# Designing a nanobody against an Azorhizobium response regulatory domain-containing protein

Target sequence: MASAAYRPDLSDASPTVLVAEDDAFLRLMIADALRDAGITVIEAATADEAFTALAAGLVVHAVFTDVRMPGSMDGVELRRRLGAHWPDLPVVVTSGDLDPTVAAQLPDFVAKPYDLETVVVLILDRLRG

Starting nanobody (the binder), numbered sequentially along its chain: QVQLVESGGRLVQTGGSLRLSCAASGDISSILMMGWFRQAPGKEREFVAAIKLVRGRTYYADSVAGRFTISRDNAKNTVALQMNSLKPEDTAIYYCAALSAGTLSSRYTYWGQGTQVTVSS

A model of the two together, with the target as the first chain:
């Protein structure tokens, strides 16, 4: 429900971040940490769900995505598609088992396990940019 | 490894109350969060409630907020779900879950085998 909510950018009230993570507890923990930092969070359990919402007009200011999730695309493919459609949208990718050569090609990559504060700081930095 | 054992599921009437309990054993020192999910026949598993073990912050799905309370039992490795004002739509298998930091890998969610709650009219 809340994961697909649309929020127009015209409000300027607070930045919105889309979090794509299939592990429900991890998604709750990172979403909670981001919300505590003043960020509006939209949650998705799959990359397909995330892309569908953005393609339907959901406006976000950054994306934080896991790589391996159920569905037709993974988080690396999500980043590639988002880059093609919204080249200025920051996309931070996280994984515990991504091929290092693929990870090296990602502009923003966070290896699992990650510290929640480190991710929040990174996201806030990208929202300023 | 973490092992989770749920107890307390049974048949209750609409408007009734039920308390579920979940005991964690094994490598429990790294558990960060415990909680409950449920799955009704033909539906996807859905989040119900969670509690962070360090500071005790609680989280609830909208469908149960105000009716269900998650708490730690006297033992740090046990959580309980107090379910009040039960409705037929609360009928489901309730699963205990624990998020652990792990020792060699990413954070990991462990699951119990589930306990059946049935709410009759």
């Amino acid at each position: 429900m809340a994961s697909a909510a649309y929020r127009p950018d015209l409000s300027d009230a607070s930045p919105t971040v889309l979090v794509a993570e299939d592990d429900a507890f991890l998604r709750l923990m990172i979403a909670d940490a981001l919300r505590d930092a003043g960020i509006t969070v939209i949650e998705a359990a799959t990359a397909d769900e995330a892309f569908t919402a953005l393609a339907a007009g959901l406006v976000v200011h950054a994306v934080f995505t896991d790589v391996r999730m159920p569905g037709s695309m993974d988080g690396v493919e999500l980043r590639r598609r988002l880059g093609a459609h919204w080249p200025d949208l920051p996309v931070v990718v996280t994984s515990g088992d991504l091929d290092p050569t693929v990870a090296a090609q990602l502009p923003d990559f966070v290896a699992k396990p990650y510290d929640l504060e480190t991710v929040v700081v990174l996201i806030l930095d990208r929202l300023r940019g | 490894q973490v092992q989770l054992v749920e107890s307390g599921g049974r048949l209750v009437q609409t408007g009734g109350s039920l308390r579920l309990s979940c005991a964690a054993s094994g490598d429990i020192s790294s558990i960060l969060m415990m909680g409950w999910f449920r799955q009704a026949p033909g539906k996807e598993r859905e989040f119900v409630a969670a509690i962070k073990l360090v500071r005790g912050r609680t989280y609830y799905a909208d469908s149960v907020a105000g009716r269900f309370t998650i708490s730690r039992d006297n033992a740090k490795n046990t959580v309980a779900l107090q379910m009040n004002s039960l409705k037929p739509e609360d009928t489901a298998i309730y699963y205990c879950a624990a998020l652990s930091a792990g020792t060699l890998s990413s954070r990991y969610t462990y699951w119990g085998q589930g306990t059946q709650v049935t709410v009759s009219s």

All structures and changes in binding described here are computed predictions, not measurements.

## Round 1: Tyr59→Leu

Which is predicted to bind more tightly, the Tyr59→Leu variant or the starting design? Neither; they look equivalent.

In the binder's CDR2, Tyr59 rests against target Asp32 and hydrogen-bonds to it. Leucine gives up that bond but touches both Asp32 and target Leu28, so added nonpolar contact may offset the loss. The starting sequence remains the working design.

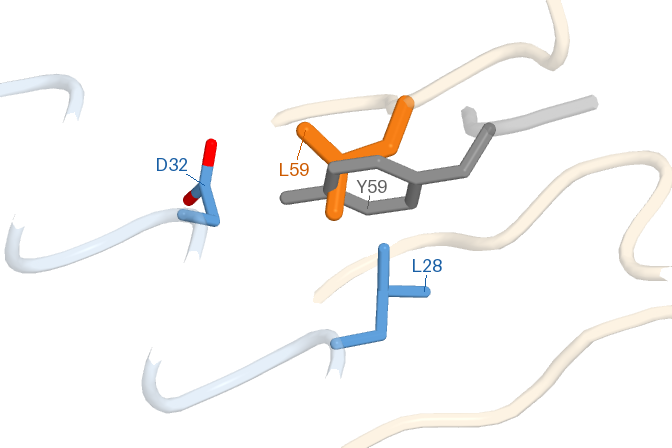
Tyr59→Leu near target Leu28 and Asp32, with the old side chain gray, the new one orange and target residues blue. Throughout, dashed lines are the polar contacts of just the one model drawn; some don't hold up in repeat predictions, and the text doesn't count them.

## Round 2: Arg107→Tyr

With Arg107→Tyr, would the binder be expected to hold the target more firmly? Yes, more firmly.

Arg107, in CDR3, only grazes target Leu26. Tyrosine lies against Leu26 and target Tyr114, and its broad ring probably suits these neighbors better than a flexible, charged chain. Binder Phe47 and Ala50 also gain contact with target Phe25, and binder Lys52 with target Met29. Tyr107 enters the working design.

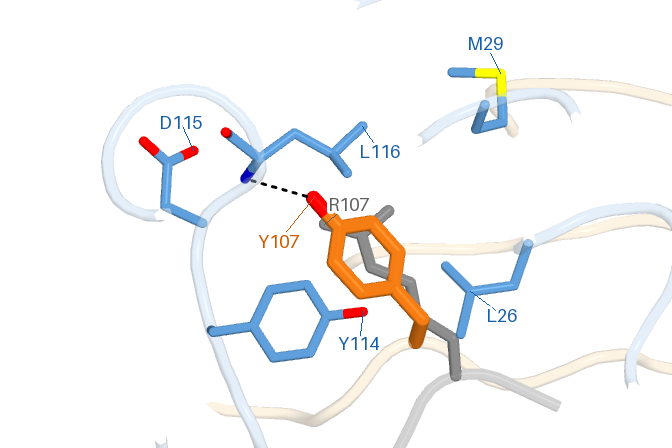
Arg107→Tyr with target Leu26, Met29, Tyr114, Asp115 and Leu116.

## Round 3: Arg57→Gly and Leu99→Pro

If Arg57→Gly and Leu99→Pro go in together, is the modelled complex more or less stable? Less stable.

Arg57, in CDR2, forms salt bridges with target Asp32 and Asp36, whereas glycine makes no lasting contact. In CDR3, proline keeps Leu99's contact with target Phe25 and adds Met29, but the binder shifts and loses packing elsewhere. The missing salt bridges are a plausible cause, though proline's backbone constraint could also matter. Neither substitution is kept.

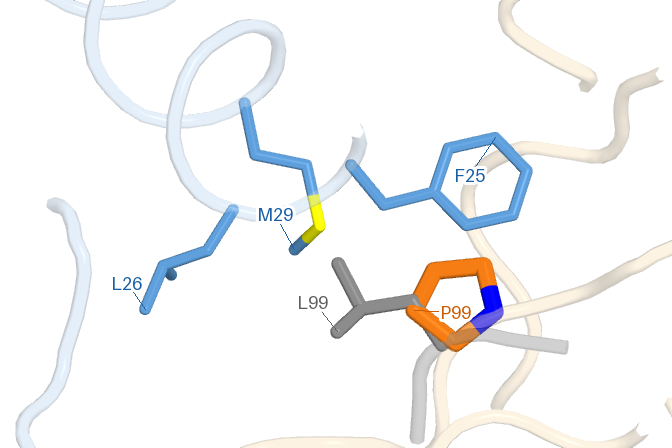
Leu99→Pro with target Phe25, Leu26 and Met29.

## Round 4: Lys52→Arg and Tyr59→Phe

Is the predicted effect of Lys52→Arg with Tyr59→Phe beneficial, detrimental or neutral? Beneficial.

At CDR2 position 52, arginine stays against target Met29 but lacks lysine's salt bridge to target Asp32. Phe59 retains the packing on target Leu28 and Asp32 without tyrosine's hydrogen bond, and binder Tyr107 gains contact with target Lys112. Those two polar links to Asp32 thus appear dispensable, although neither substitution can be credited alone. Both join the working design.

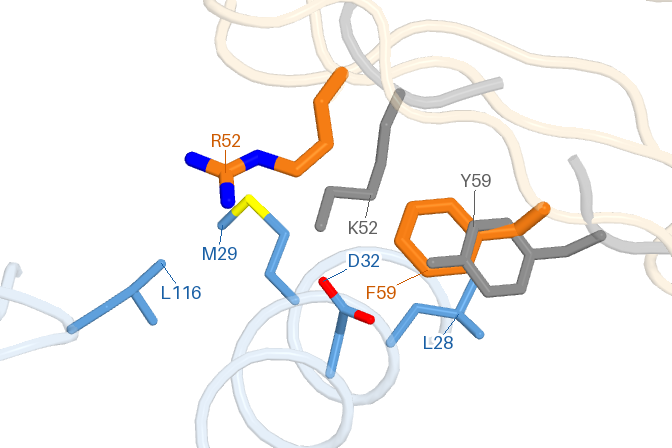
Lys52→Arg and Tyr59→Phe with target Leu28, Met29, Asp32 and Leu116.

## Round 5: Gly35→Lys

Would Gly35→Lys hurt predicted binding? Yes, severely.

Gly35, at the end of CDR1, sits just within reach of target Phe25. With lysine there, no reliable binding arrangement emerges. A likely explanation is that the absence of a side chain leaves room for the target's ring. Glycine stays.

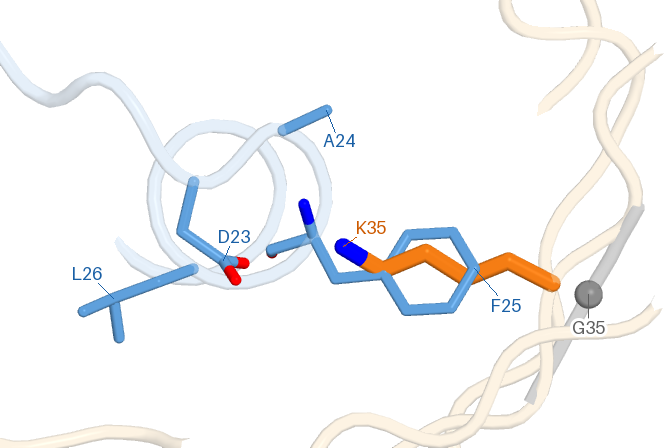
Gly35→Lys, with the variant laid onto the earlier design's pose, near target Asp23, Ala24, Phe25 and Leu26.

## Round 6: Tyr107→Ile

Which binds more tightly in the model, the Tyr107→Ile variant or the working design? The working design, by a wide margin.

Tyr107 spans target Leu26 and the loop residues Lys112, Pro113 and Tyr114, and hydrogen-bonds to the backbone of Tyr114. The isoleucine variant cannot be placed on the target with confidence. Hydrophobicity alone seems insufficient, since isoleucine lacks tyrosine's reach, flat face and hydroxyl. Tyrosine stays.

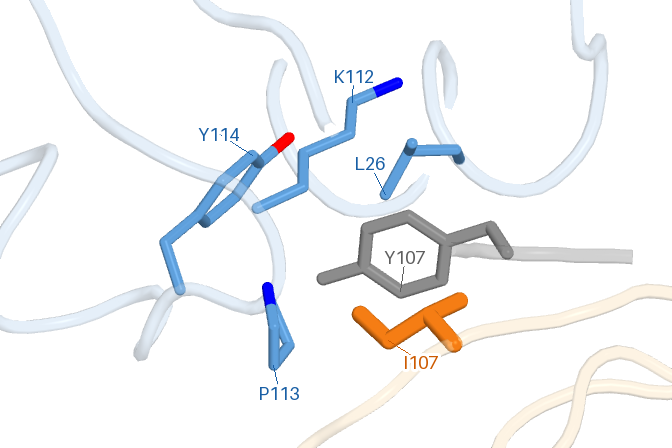
Tyr107→Ile with target Leu26, Lys112, Pro113 and Tyr114.

## Round 7: Met34→Phe and Leu99→Arg

Would Met34→Phe with Leu99→Arg give a firmer predicted hold? No, a much weaker one.

CDR1 position 34 only brushes target Phe25 with either side chain. Leu99 covers target Phe25, Leu26 and Met29; arginine keeps only Phe25 of these and forms a salt bridge with target Asp23. Binder Arg52 trades Met29 for a salt bridge with target Asp32. Charge pairs may be poor compensation for lost packing, but Phe34 could also disturb the binder's core. Both substitutions are dropped.

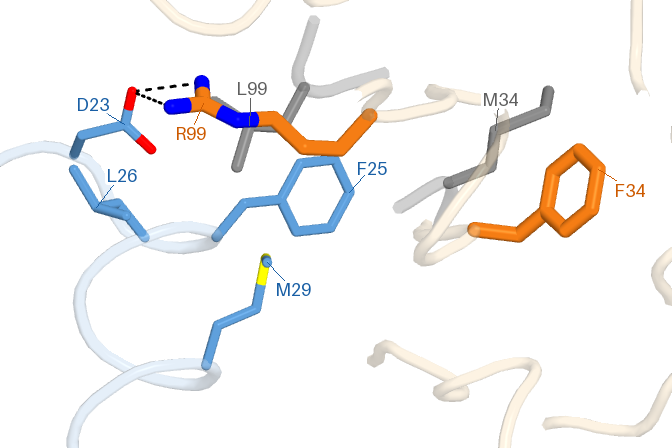
Met34→Phe and Leu99→Arg with target Asp23, Phe25, Leu26 and Met29.

## Round 8: Met33→Ile

If Met33→Ile goes into the binder, is the computed complex more or less stable? More stable.

Both side chains at this CDR1 position rest on Phe25 and Met29 of the target helix, so the contacts alone do not explain the gain. Branched, less flexible isoleucine may fit the same nonpolar surface while giving up less freedom of motion. Ile33 is carried forward.

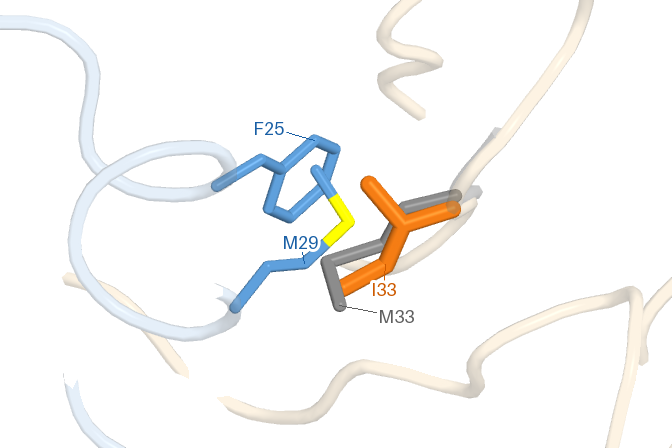
Met33→Ile with target Phe25 and Met29.

## Round 9: Gly35→Ser

Is Gly35→Ser predicted to be beneficial, detrimental or neutral? Strongly detrimental.

Glycine lightly touches target Phe25, and serine, like lysine, leaves no dependable model of the complex. Because serine is small and uncharged, lysine's length and charge cannot be the whole problem. The position may have no room for a side chain, or the binder's fold may need glycine. Gly35 remains.

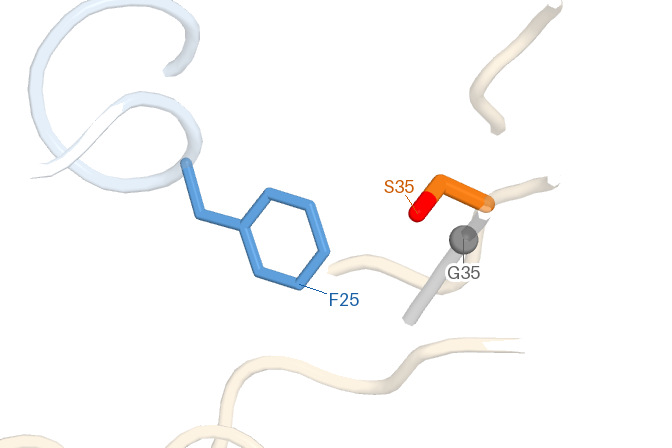
Gly35→Ser beside target Phe25.

## Round 10: Phe59→Met

Would Phe59→Met hurt how the binder sticks to the target? Yes, it is predicted to hurt badly.

Phe59 contacts target Leu28 and Asp32, while methionine retains only Asp32. Binder Ile33 and Arg52 also lose target Met29, although Leu99 and Tyr107 pick it up. Leucine reached Leu28 and was tolerated in round 1, so covering that residue may matter more than having a ring. Phenylalanine stays.

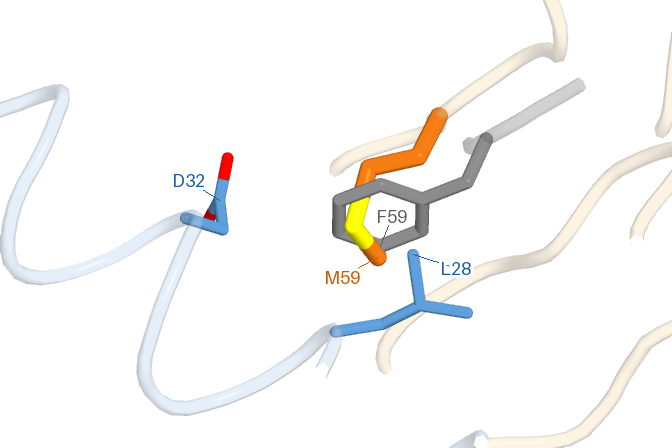
Phe59→Met with target Leu28 and Asp32.

## Round 11: Ser105→Gly

Between the Ser105→Gly variant and the working design, which is expected to bind more tightly? The working design.

Ser105, in CDR3, only skims target Lys112 and Pro113. Glycine does likewise and also grazes target Gly96, so the contacts offer no clear explanation. Extra flexibility might unsettle the loop that presents binder Tyr107. Serine is retained.

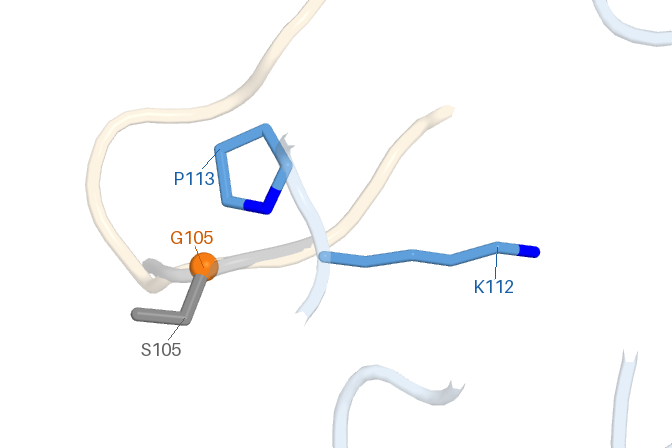
Ser105→Gly with target Lys112 and Pro113.

## Round 12: Tyr107→Asn

Would a binder carrying Tyr107→Asn hold on more firmly in the model? No, far less firmly.

Tyrosine's packing on target Leu26 and the Lys112–Tyr114 loop disappears, along with its backbone hydrogen bond. Asparagine makes no consistent contact; it can form hydrogen bonds, but is probably too short here. A new salt bridge between binder Arg52 and target Asp32 does not compensate. Tyr107 stays.

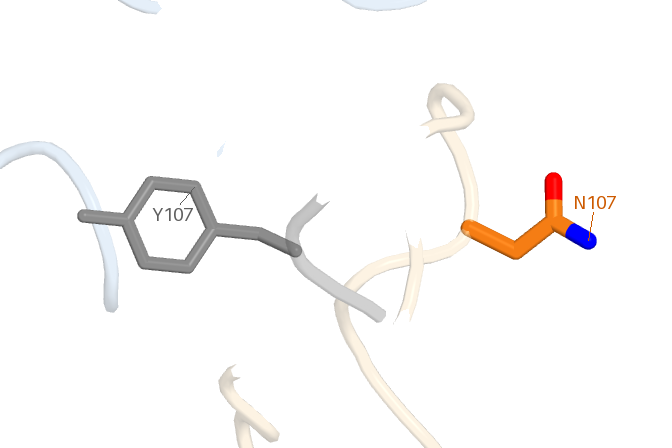
Tyr107→Asn, with the old binder laid onto the new pose and no target residue close enough to be drawn.

## Round 13: Tyr107→Asn and Thr109→Ile

With Tyr107→Asn and Thr109→Ile together, is the predicted complex more or less stable? Much less stable.

In place of tyrosine's broad contact, Asn107 just brushes target Leu26 and Pro113. Further along CDR3, Thr109 hydrogen-bonds to target Asp23, whereas isoleucine can only lean against it. Asn107 is very damaging by itself, so the effect of Ile109 remains uncertain. The working design is unchanged.

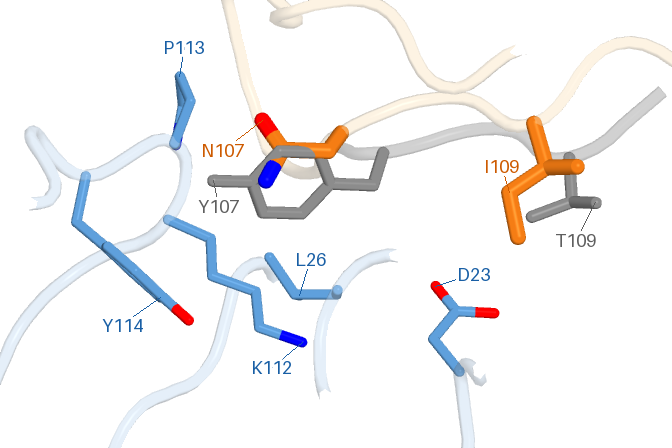
Tyr107→Asn and Thr109→Ile with target Asp23, Leu26, Lys112, Pro113 and Tyr114.

## Round 14: Ser106→Gly

Is the computed effect of Ser106→Gly beneficial, detrimental or neutral? Neutral.

At this CDR3 position, serine and glycine both make only glancing contact with target Lys112 and Pro113. The side chain seems to contribute little, and the contacts do not show why glycine is tolerated here but not at 105. With nothing gained, Ser106 stays.

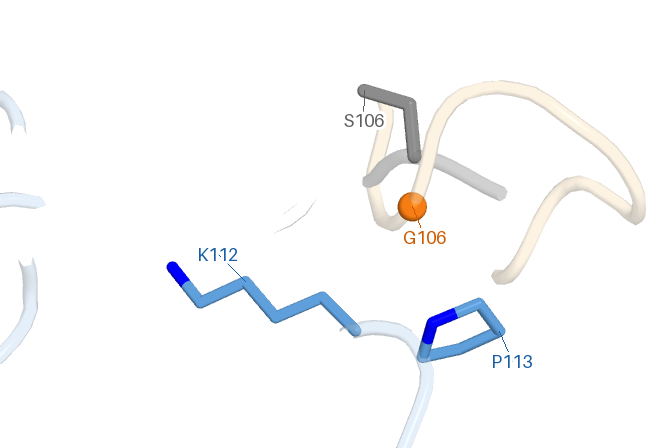
Ser106→Gly with target Lys112 and Pro113.

## Round 15: Ala97→Met

Is Ala97→Met expected to hurt binding? Yes, considerably.

Ala97, at the base of CDR3, touches target Phe25. Methionine does too, but the binder moves: its Phe37 loses target Ala24, and its Leu32 and Arg52 lose target Met29. Arg52 instead pairs with target Asp32 and Asp36. This particular side chain may be hard to accommodate without displacing nearby packing. Alanine stays.

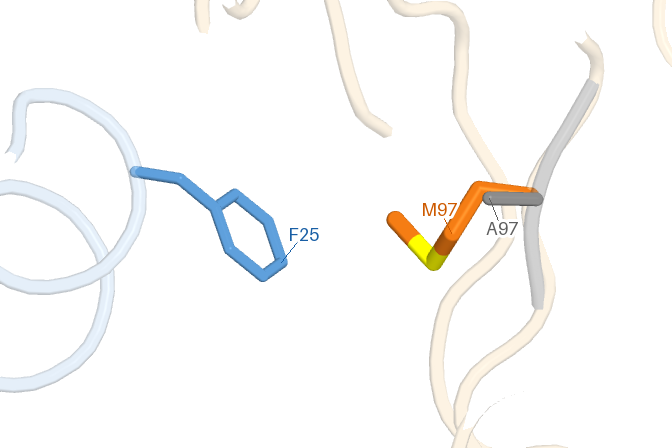
Ala97→Met beside target Phe25, with the old binder laid onto the new pose.

## Round 16: Ala97→Glu

Which has the tighter predicted binding, the Ala97→Glu variant or the working design? Neither; they look about the same.

Glutamate preserves alanine's contact with target Phe25 while bringing a negative charge close to target Asp23. That should be unfavorable, and the contacts do not explain why it is tolerated. Since glutamate is also much larger than alanine, size alone cannot account for methionine's result. Ala97 is kept.

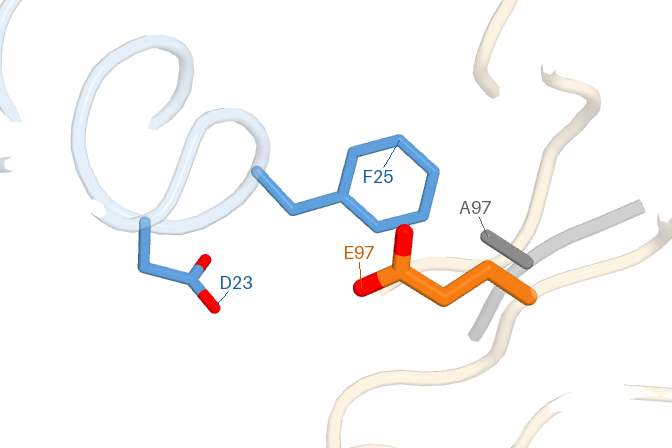
Ala97→Glu with target Asp23 and Phe25.

## Round 17: Thr109→Asn

Would Thr109→Asn give the binder a firmer modelled grip? Yes, a firmer one.

Threonine and asparagine both hydrogen-bond to Asp23, in a target loop, so no new partner accounts for the improvement. Asparagine's amide reaches farther than threonine's hydroxyl and may meet the carboxylate at a better angle. Asn109 becomes part of the working design.

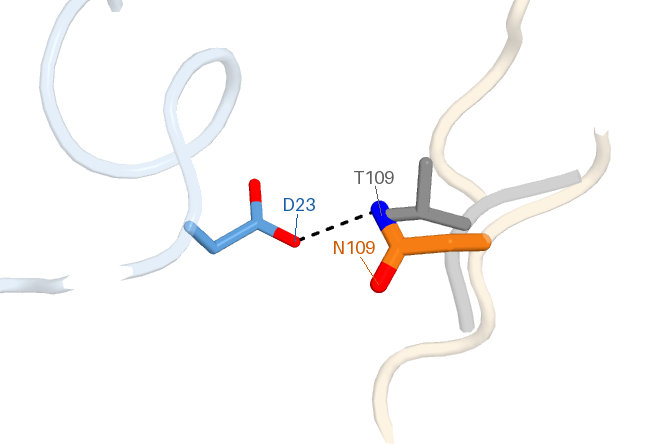
Thr109→Asn with target Asp23.

## Round 18: Phe59→Trp and Tyr107→Asn

If Phe59→Trp and Tyr107→Asn go in, is the complex predicted to be more or less stable? Far less stable.

Trp59 keeps phenylalanine's contacts with target Leu28 and Asp32. Asn107 loses the hydrogen bond to the backbone of target Tyr114 and only grazes Leu26 and Lys112, while binder Arg52 slips off target Met29. Losing tyrosine could explain the result, leaving tryptophan's own effect unknown. Neither substitution is adopted.

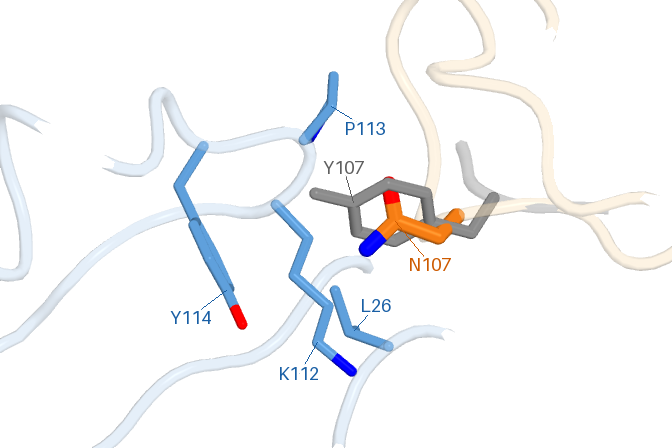
Tyr107→Asn with target Leu26, Lys112, Pro113 and Tyr114.

## The final design

The best design is the one from round 17, carrying Met33→Ile, Lys52→Arg, Tyr59→Phe, Arg107→Tyr and Thr109→Asn. Its interface is modelled with confidence, and it is predicted to bind far better than the starting nanobody.

Final sequence: QVQLVESGGRLVQTGGSLRLSCAASGDISSILIMGWFRQAPGKEREFVAAIRLVRGRTFYADSVAGRFTISRDNAKNTVALQMNSLKPEDTAIYYCAALSAGTLSSYYNYWGQGTQVTVSS

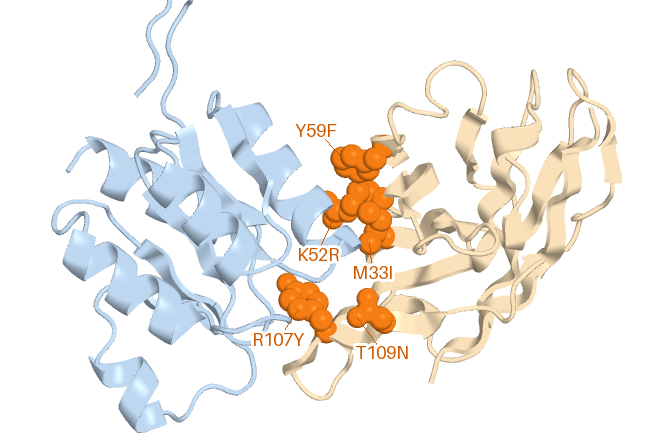
The whole final complex, with the target pale blue, the binder pale orange and the side chains that differ from the start as orange spheres.

## What this target wants from a binder

The predictions favor close, largely nonpolar packing on the target helix from Ala24 to Met29. Target Phe25 is central, surrounded by binder Ile33, Phe37, Ala50, Ala97 and Leu99, with glycine favored at neighboring position 35. Binder Leu32, Ile33 and Arg52 cover target Met29, while binder Phe47 and Phe59 cover Leu28.

At binder position 107, the models prefer tyrosine, whose ring spans target Leu26, Lys112 and Pro113 and which hydrogen-bonds to the backbone of Tyr114. Around this packing, they favor polar partners for the target's acids: asparagine at 109 for Asp23 and, less certainly, arginine at 57 for Asp32 and Asp36.

The predictions argue against lysine or serine at binder position 35, methionine at 59 or 97, glycine at 105, and isoleucine or asparagine at 107. They also discourage trading packing for charge pairs, since several much weaker predicted binders gain a salt bridge while losing nonpolar contact.